# Fitting a nanobody to an acidic, partly hydrophobic face of VapC

How does a protein grip a surface where carboxylates sit right beside hydrophobic side chains? Covering the oily part releases water, but covering an acid is costly unless it finds a partner. That was the problem posed by a largely helical face of the ribonuclease VapC from Gammaproteobacteria. Every structure and binding outcome here was computed, not measured.

The target: MGYVKVTARVLFDTCVWIDFLRFPDGRAGDLLAEALEDDTALLCGAITTELLQGAKSSKENKQLDLIFSSIESLPCDESLWHEAGLVLQKLRQQGITVPLTDALIAVIAKKHHVDVVTLDKHFKYLPVKGWRNK

The starting nanobody: QVQLQESGGGLVQPGGSLRLSCAASGFTSIIIEMRWYRQAPGEEREFVAFIFEKLGLINYADSVKGRFTISRDNGKNTLYLQMNSLKPEDTAVYFCVALLPGVERSWGQGTQVTVSS

Numbering runs sequentially along each chain, not by an antibody scheme. All mutations were in the binder, and each mutant was built on and compared with the best design so far, the reference.

## CDR2 and CDR3 across the helices

We begin with L57F and V103Y. Leu57, in CDR2, lay against the target's Phe20 and Gln63, while Val103, in CDR3, touched its Arg27, Asp30 and Leu31. The pair was predicted to diminish binding. Phe57 additionally reached the target's Leu21, Leu66 and Ile67, but Tyr103 kept only Leu31 and made a backbone hydrogen bond to Glu34. Perhaps the ring fitted poorly where valine had nestled.

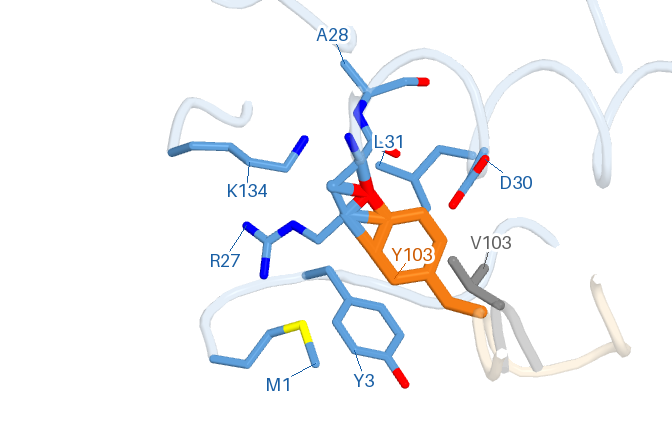
V103Y near target Arg27, Asp30 and Leu31, with the old side chain gray, the new one orange and target residues blue. These views use one predicted model apiece and draw its polar contacts as dashes; the text counts only contacts that most of the models share.

Next came F50T and L99Y. Phe50 rested on the target's Phe20, and Leu99 on its Asp30. The modelled interaction got far weaker. The binder could not be placed reliably, so lost aromatic packing and crowding at position 99 were only guesses.

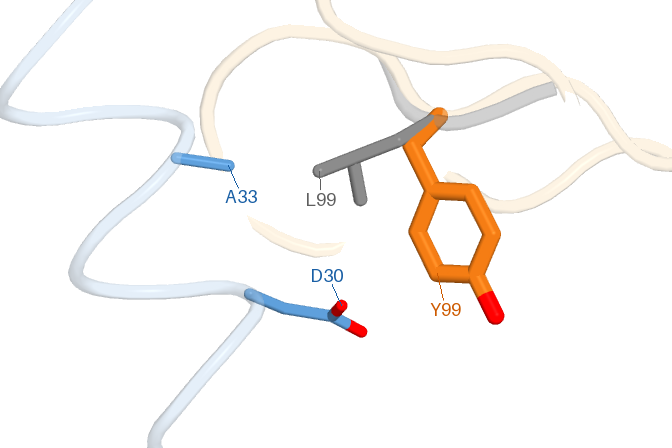
L99Y beside target Asp30 and Ala33, with the mutant superimposed on the reference pose.

What about K54T with L99K? Lys54 touched the target's Glu37, hydrogen-bonded to its backbone and formed a salt bridge with Asp39; Leu99 touched target Asp30. These mutations were expected to hurt badly. No dependable pose emerged. Possibly a lysine near one acid could not replace a lysine already paired with another.

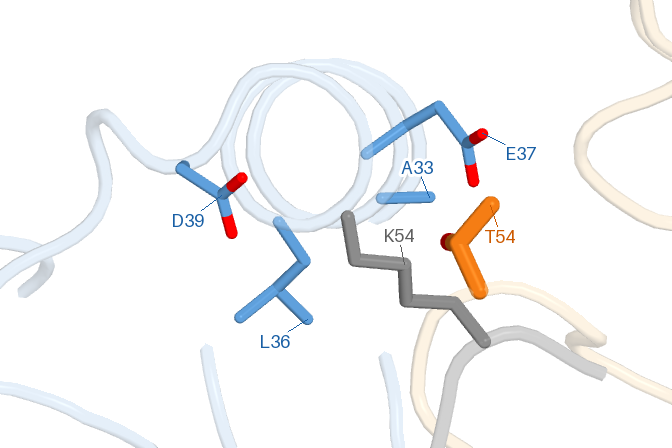
K54T near target Glu37 and Asp39, with the mutant overlaid on the reference pose.

## The CDR1 edge and the neighbouring loops

Now consider I30K and I58T. Ile30 leaned on the target's Glu37, and the backbone of Ile58 hydrogen-bonded to its Lys59 and Gln63. This combination was predicted to boost binding and became the reference. Lys30 kept the packing and added a salt bridge to Glu37, while Thr58 preserved the backbone bonds. Charge pairing was a plausible reason, though neither mutation was tested alone.

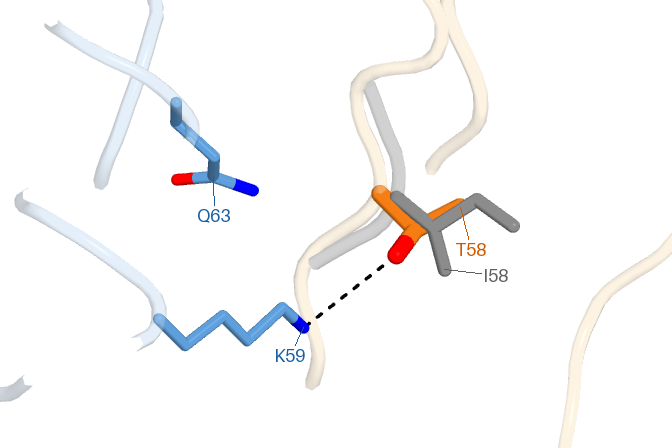
I58T beside target Lys59 and Gln63.

L55F and L57I changed Leu55, which touched target Leu36, and Leu57, which touched target Phe20 and Gln63. Predicted binding stayed about the same, and the reference was kept. Phe55 spread onto the target's Leu66, Ile67, Ser70 and Ile71, and Ile57 traded Gln63 for Leu21. However, binder Lys54 lost its hold on Glu37 and Thr58 its bond to Gln63, which may have cancelled the gain.

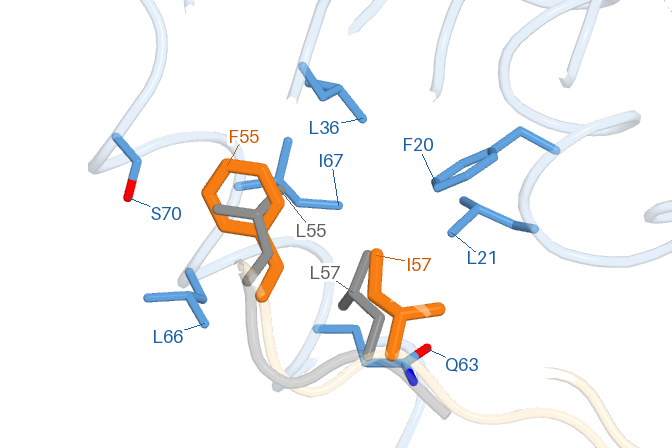
L55F and L57I among target Phe20, Leu21, Leu36, Leu66 and Ile67.

With S29F and P101M, we turn to Ser29, which had no steady partner, and Pro101, which only grazed target Lys5 and Glu34. Binding was predicted to diminish sharply. The nanobody adopted a different pose, with Phe29 on target Glu37 and Met101 against Phe20, Leu66 and Ile67. Those contacts apparently did not repay leaving the original arrangement.

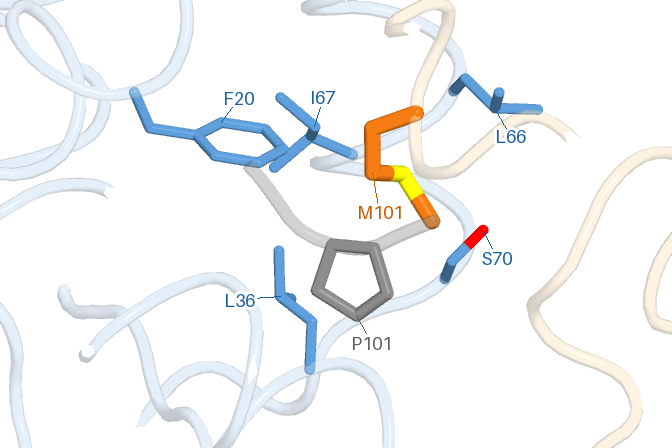
P101M near target Phe20, Leu66 and Ile67, with the reference binder overlaid on the new pose.

Then came F52S and L99M. Phe52 covered the target's Phe20, Ala33 and Leu36, while Leu99 met its Asp30. The result was a far weaker modelled interaction, without a trustworthy pose. Serine probably could not cover that hydrophobic patch, although methionine may have contributed.

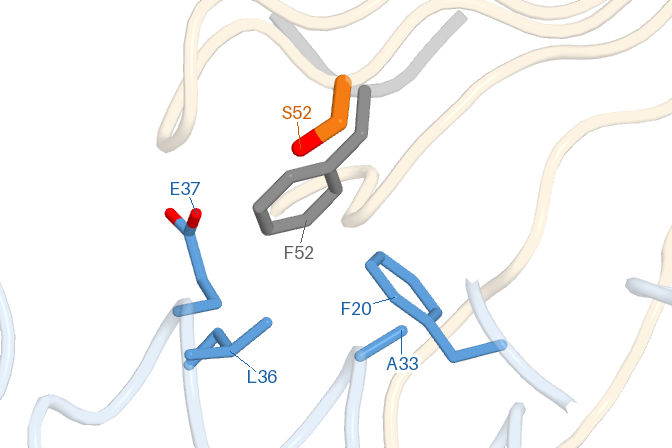
F52S beside target Phe20, Ala33 and Leu36.

K30R and G102M altered Lys30, paired with target Glu37, and Gly102, whose backbone bonded to target Glu34. Together they were expected to hurt. Arg30 left Glu37 for a salt bridge with target Asp38, and Met102 kept the backbone bond. Binder Val103 gained a bond to Glu34, while Thr58 lost one to target Lys59. The two positive side chains may not have been interchangeable.

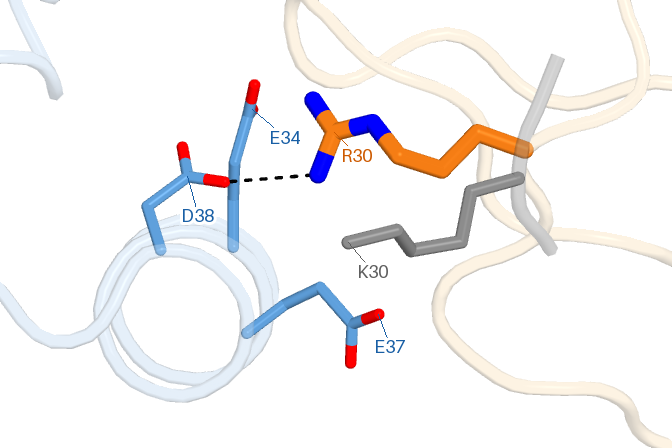
K30R among target Glu34, Glu37 and Asp38.

## Around the target's Phe20 and Asp30

F50V and L57F changed two residues touching target Phe20, with Leu57 also meeting Gln63. The modelled interaction got weaker. Val50 merely brushed target Pro24, Phe57 lay on Leu21 and Gln63, and binder Phe52 slipped off Ala33 and Leu36. Although binder Leu55 moved onto Phe20, the hydrophobic centre seemed to have loosened.

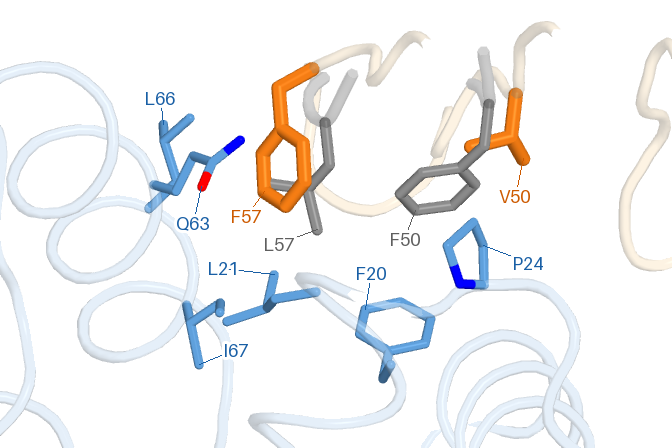
F50V and L57F near target Phe20, Leu21, Pro24 and Gln63.

Take F52W and V103A. Phe52 sat on target Phe20, Ala33 and Leu36; Val103 now touched target Arg27, Asp30, Leu31 and Glu34. The prediction was diminished binding. Trp52 lost Ala33, and Ala103 packed only against Leu31, though its backbone bond to Arg27 survived. Since tyrosine had also shed packing here, valine's intermediate size may have suited the site.

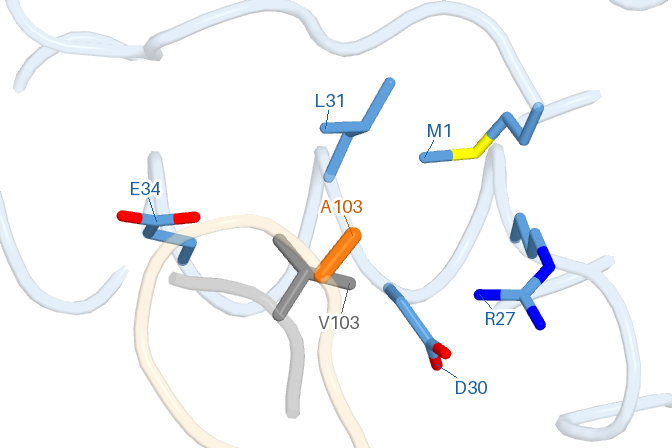
V103A beside target Arg27, Asp30, Leu31 and Glu34.

In T28S with L99W, Thr28 had no lasting contact, and Leu99 lay on target Asp30. This pair was expected to hurt greatly. Ser28 stayed unengaged. Trp99 touched Asp30 and Ala33, but binder Arg35 lost its salt bridge to Asp30, and binder Ile32 left Ala33 and Glu34. The bulky indole probably disturbed its neighbours.

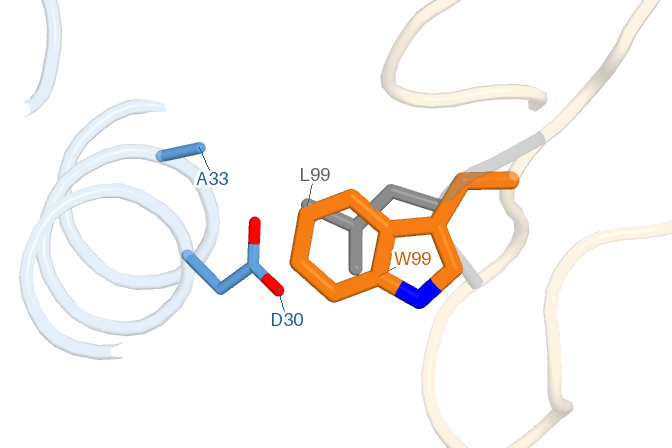
L99W against target Asp30 and Ala33.

I32R and G102S followed. Ile32 spanned the target's Ala33, Glu34 and Glu37, and the Gly102 backbone bonded to Glu34. The modelled interaction became much weaker. Ser102 kept that bond, and Arg32 paired with target Asp38, but packed only on Glu37, where binder Lys30 lost its packing. A new salt bridge seemingly could not replace a snug fit along the helix.

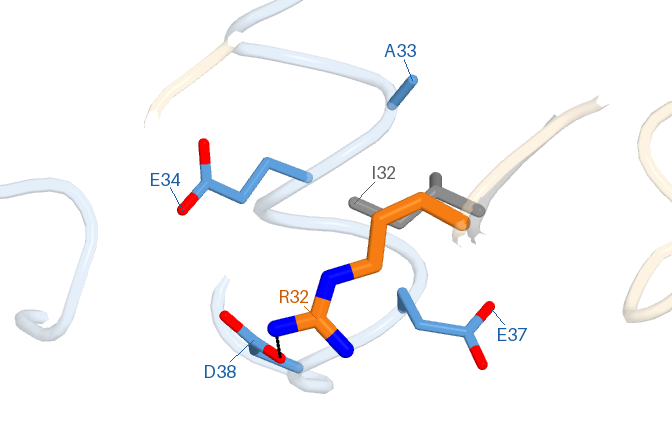
I32R near target Ala33, Glu34, Glu37 and Asp38.

What about E33L with F50W? The binder's Glu33 sat near the like-charged target Asp30, and Phe50 touched target Phe20. The mutations were expected to help, and this mutant became the reference. Leu33 only skimmed target Ala33, while Trp50 covered both Phe20 and Pro24. Binder Arg105 gained a salt bridge to target Asp25, though some contacts lapsed, including that of Phe52 with Ala33. Relieved repulsion, broader aromatic packing or both could explain the gain.

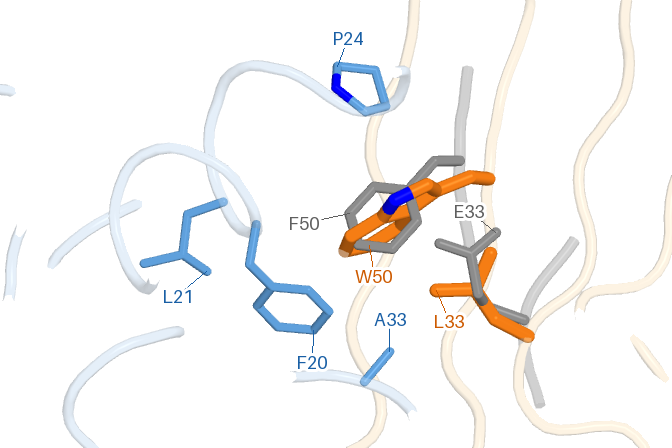
E33L and F50W near target Phe20, Pro24 and Ala33.

F52W and R105E changed Phe52, now on target Phe20 and Leu36, and Arg105, which bridged target Asp25 and Asp30. Predicted binding fell steeply. Trp52 kept its packing and hydrogen-bonded to target Glu37, but Glu105 gave up the salt bridges and put negative charge beside Asp30. Binder Tyr37 also lost its hydrogen bond to Asp25. Charge reversal was the likelier cause.

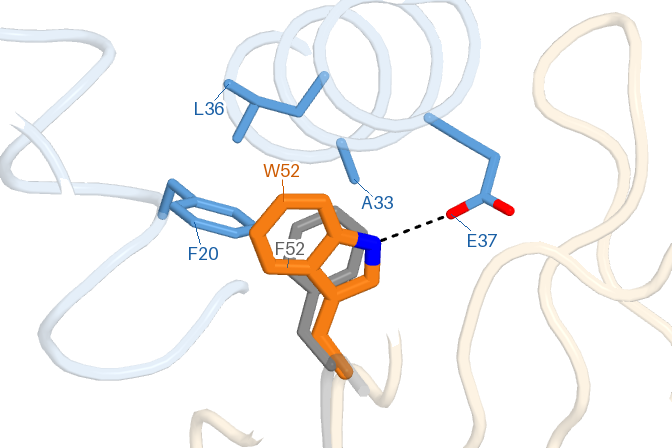
F52W among target Phe20, Leu36 and Glu37.

F52I and L55E replaced two residues lying on target Leu36, with Phe52 also touching Phe20. The modelled interaction got far weaker. With the binder's placement uncertain, contacts could not explain this, though losing a ring and bringing a carboxylate to a hydrophobic patch were both plausible costs.

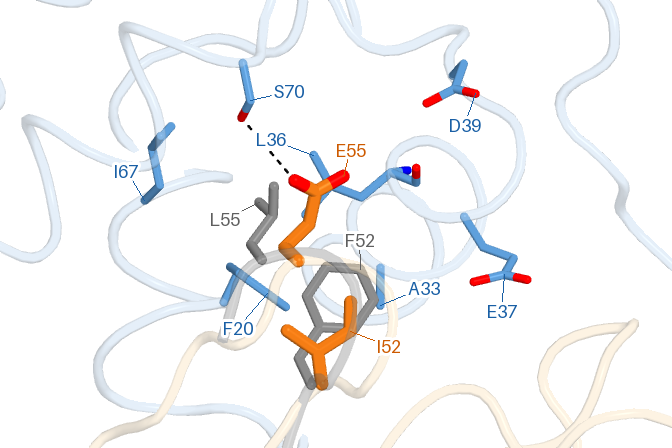
F52I and L55E near target Phe20, Leu36, Glu37 and Asp39.

## The whole interface

The best design carried I30K, E33L, F50W and I58T. It was predicted to bind better than the starting nanobody, with moderate confidence in its interface.

Its sequence: QVQLQESGGGLVQPGGSLRLSCAASGFTSKIILMRWYRQAPGEEREFVAWIFEKLGLTNYADSVKGRFTISRDNGKNTLYLQMNSLKPEDTAVYFCVALLPGVERSWGQGTQVTVSS

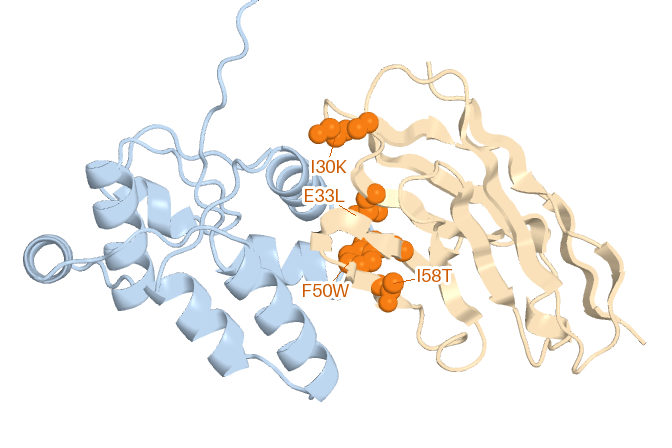
The final complex, with the target pale blue, the binder pale orange and the mutated side chains as orange spheres.

So what did this target want? Over its Phe20, Pro24 and Leu36, the predictions favored the binder's aromatic Trp50 and Phe52, flanked by hydrophobic residues at 55 and 57. Opposite its acids, they favored positive charge from Arg35, Lys54 and Arg105, an uncharged residue at 33, and Lys30, although that lysine's salt bridge was absent from the final model. Binder Ile32, Leu99 and Val103 supplied aliphatic packing along the helix.

The predictions disfavored shrinking the aromatics, replacing Leu99, placing acids near target Asp30, and trading existing packing for a new salt bridge. Because every mutation came with a partner, each of these preferences remained an inference.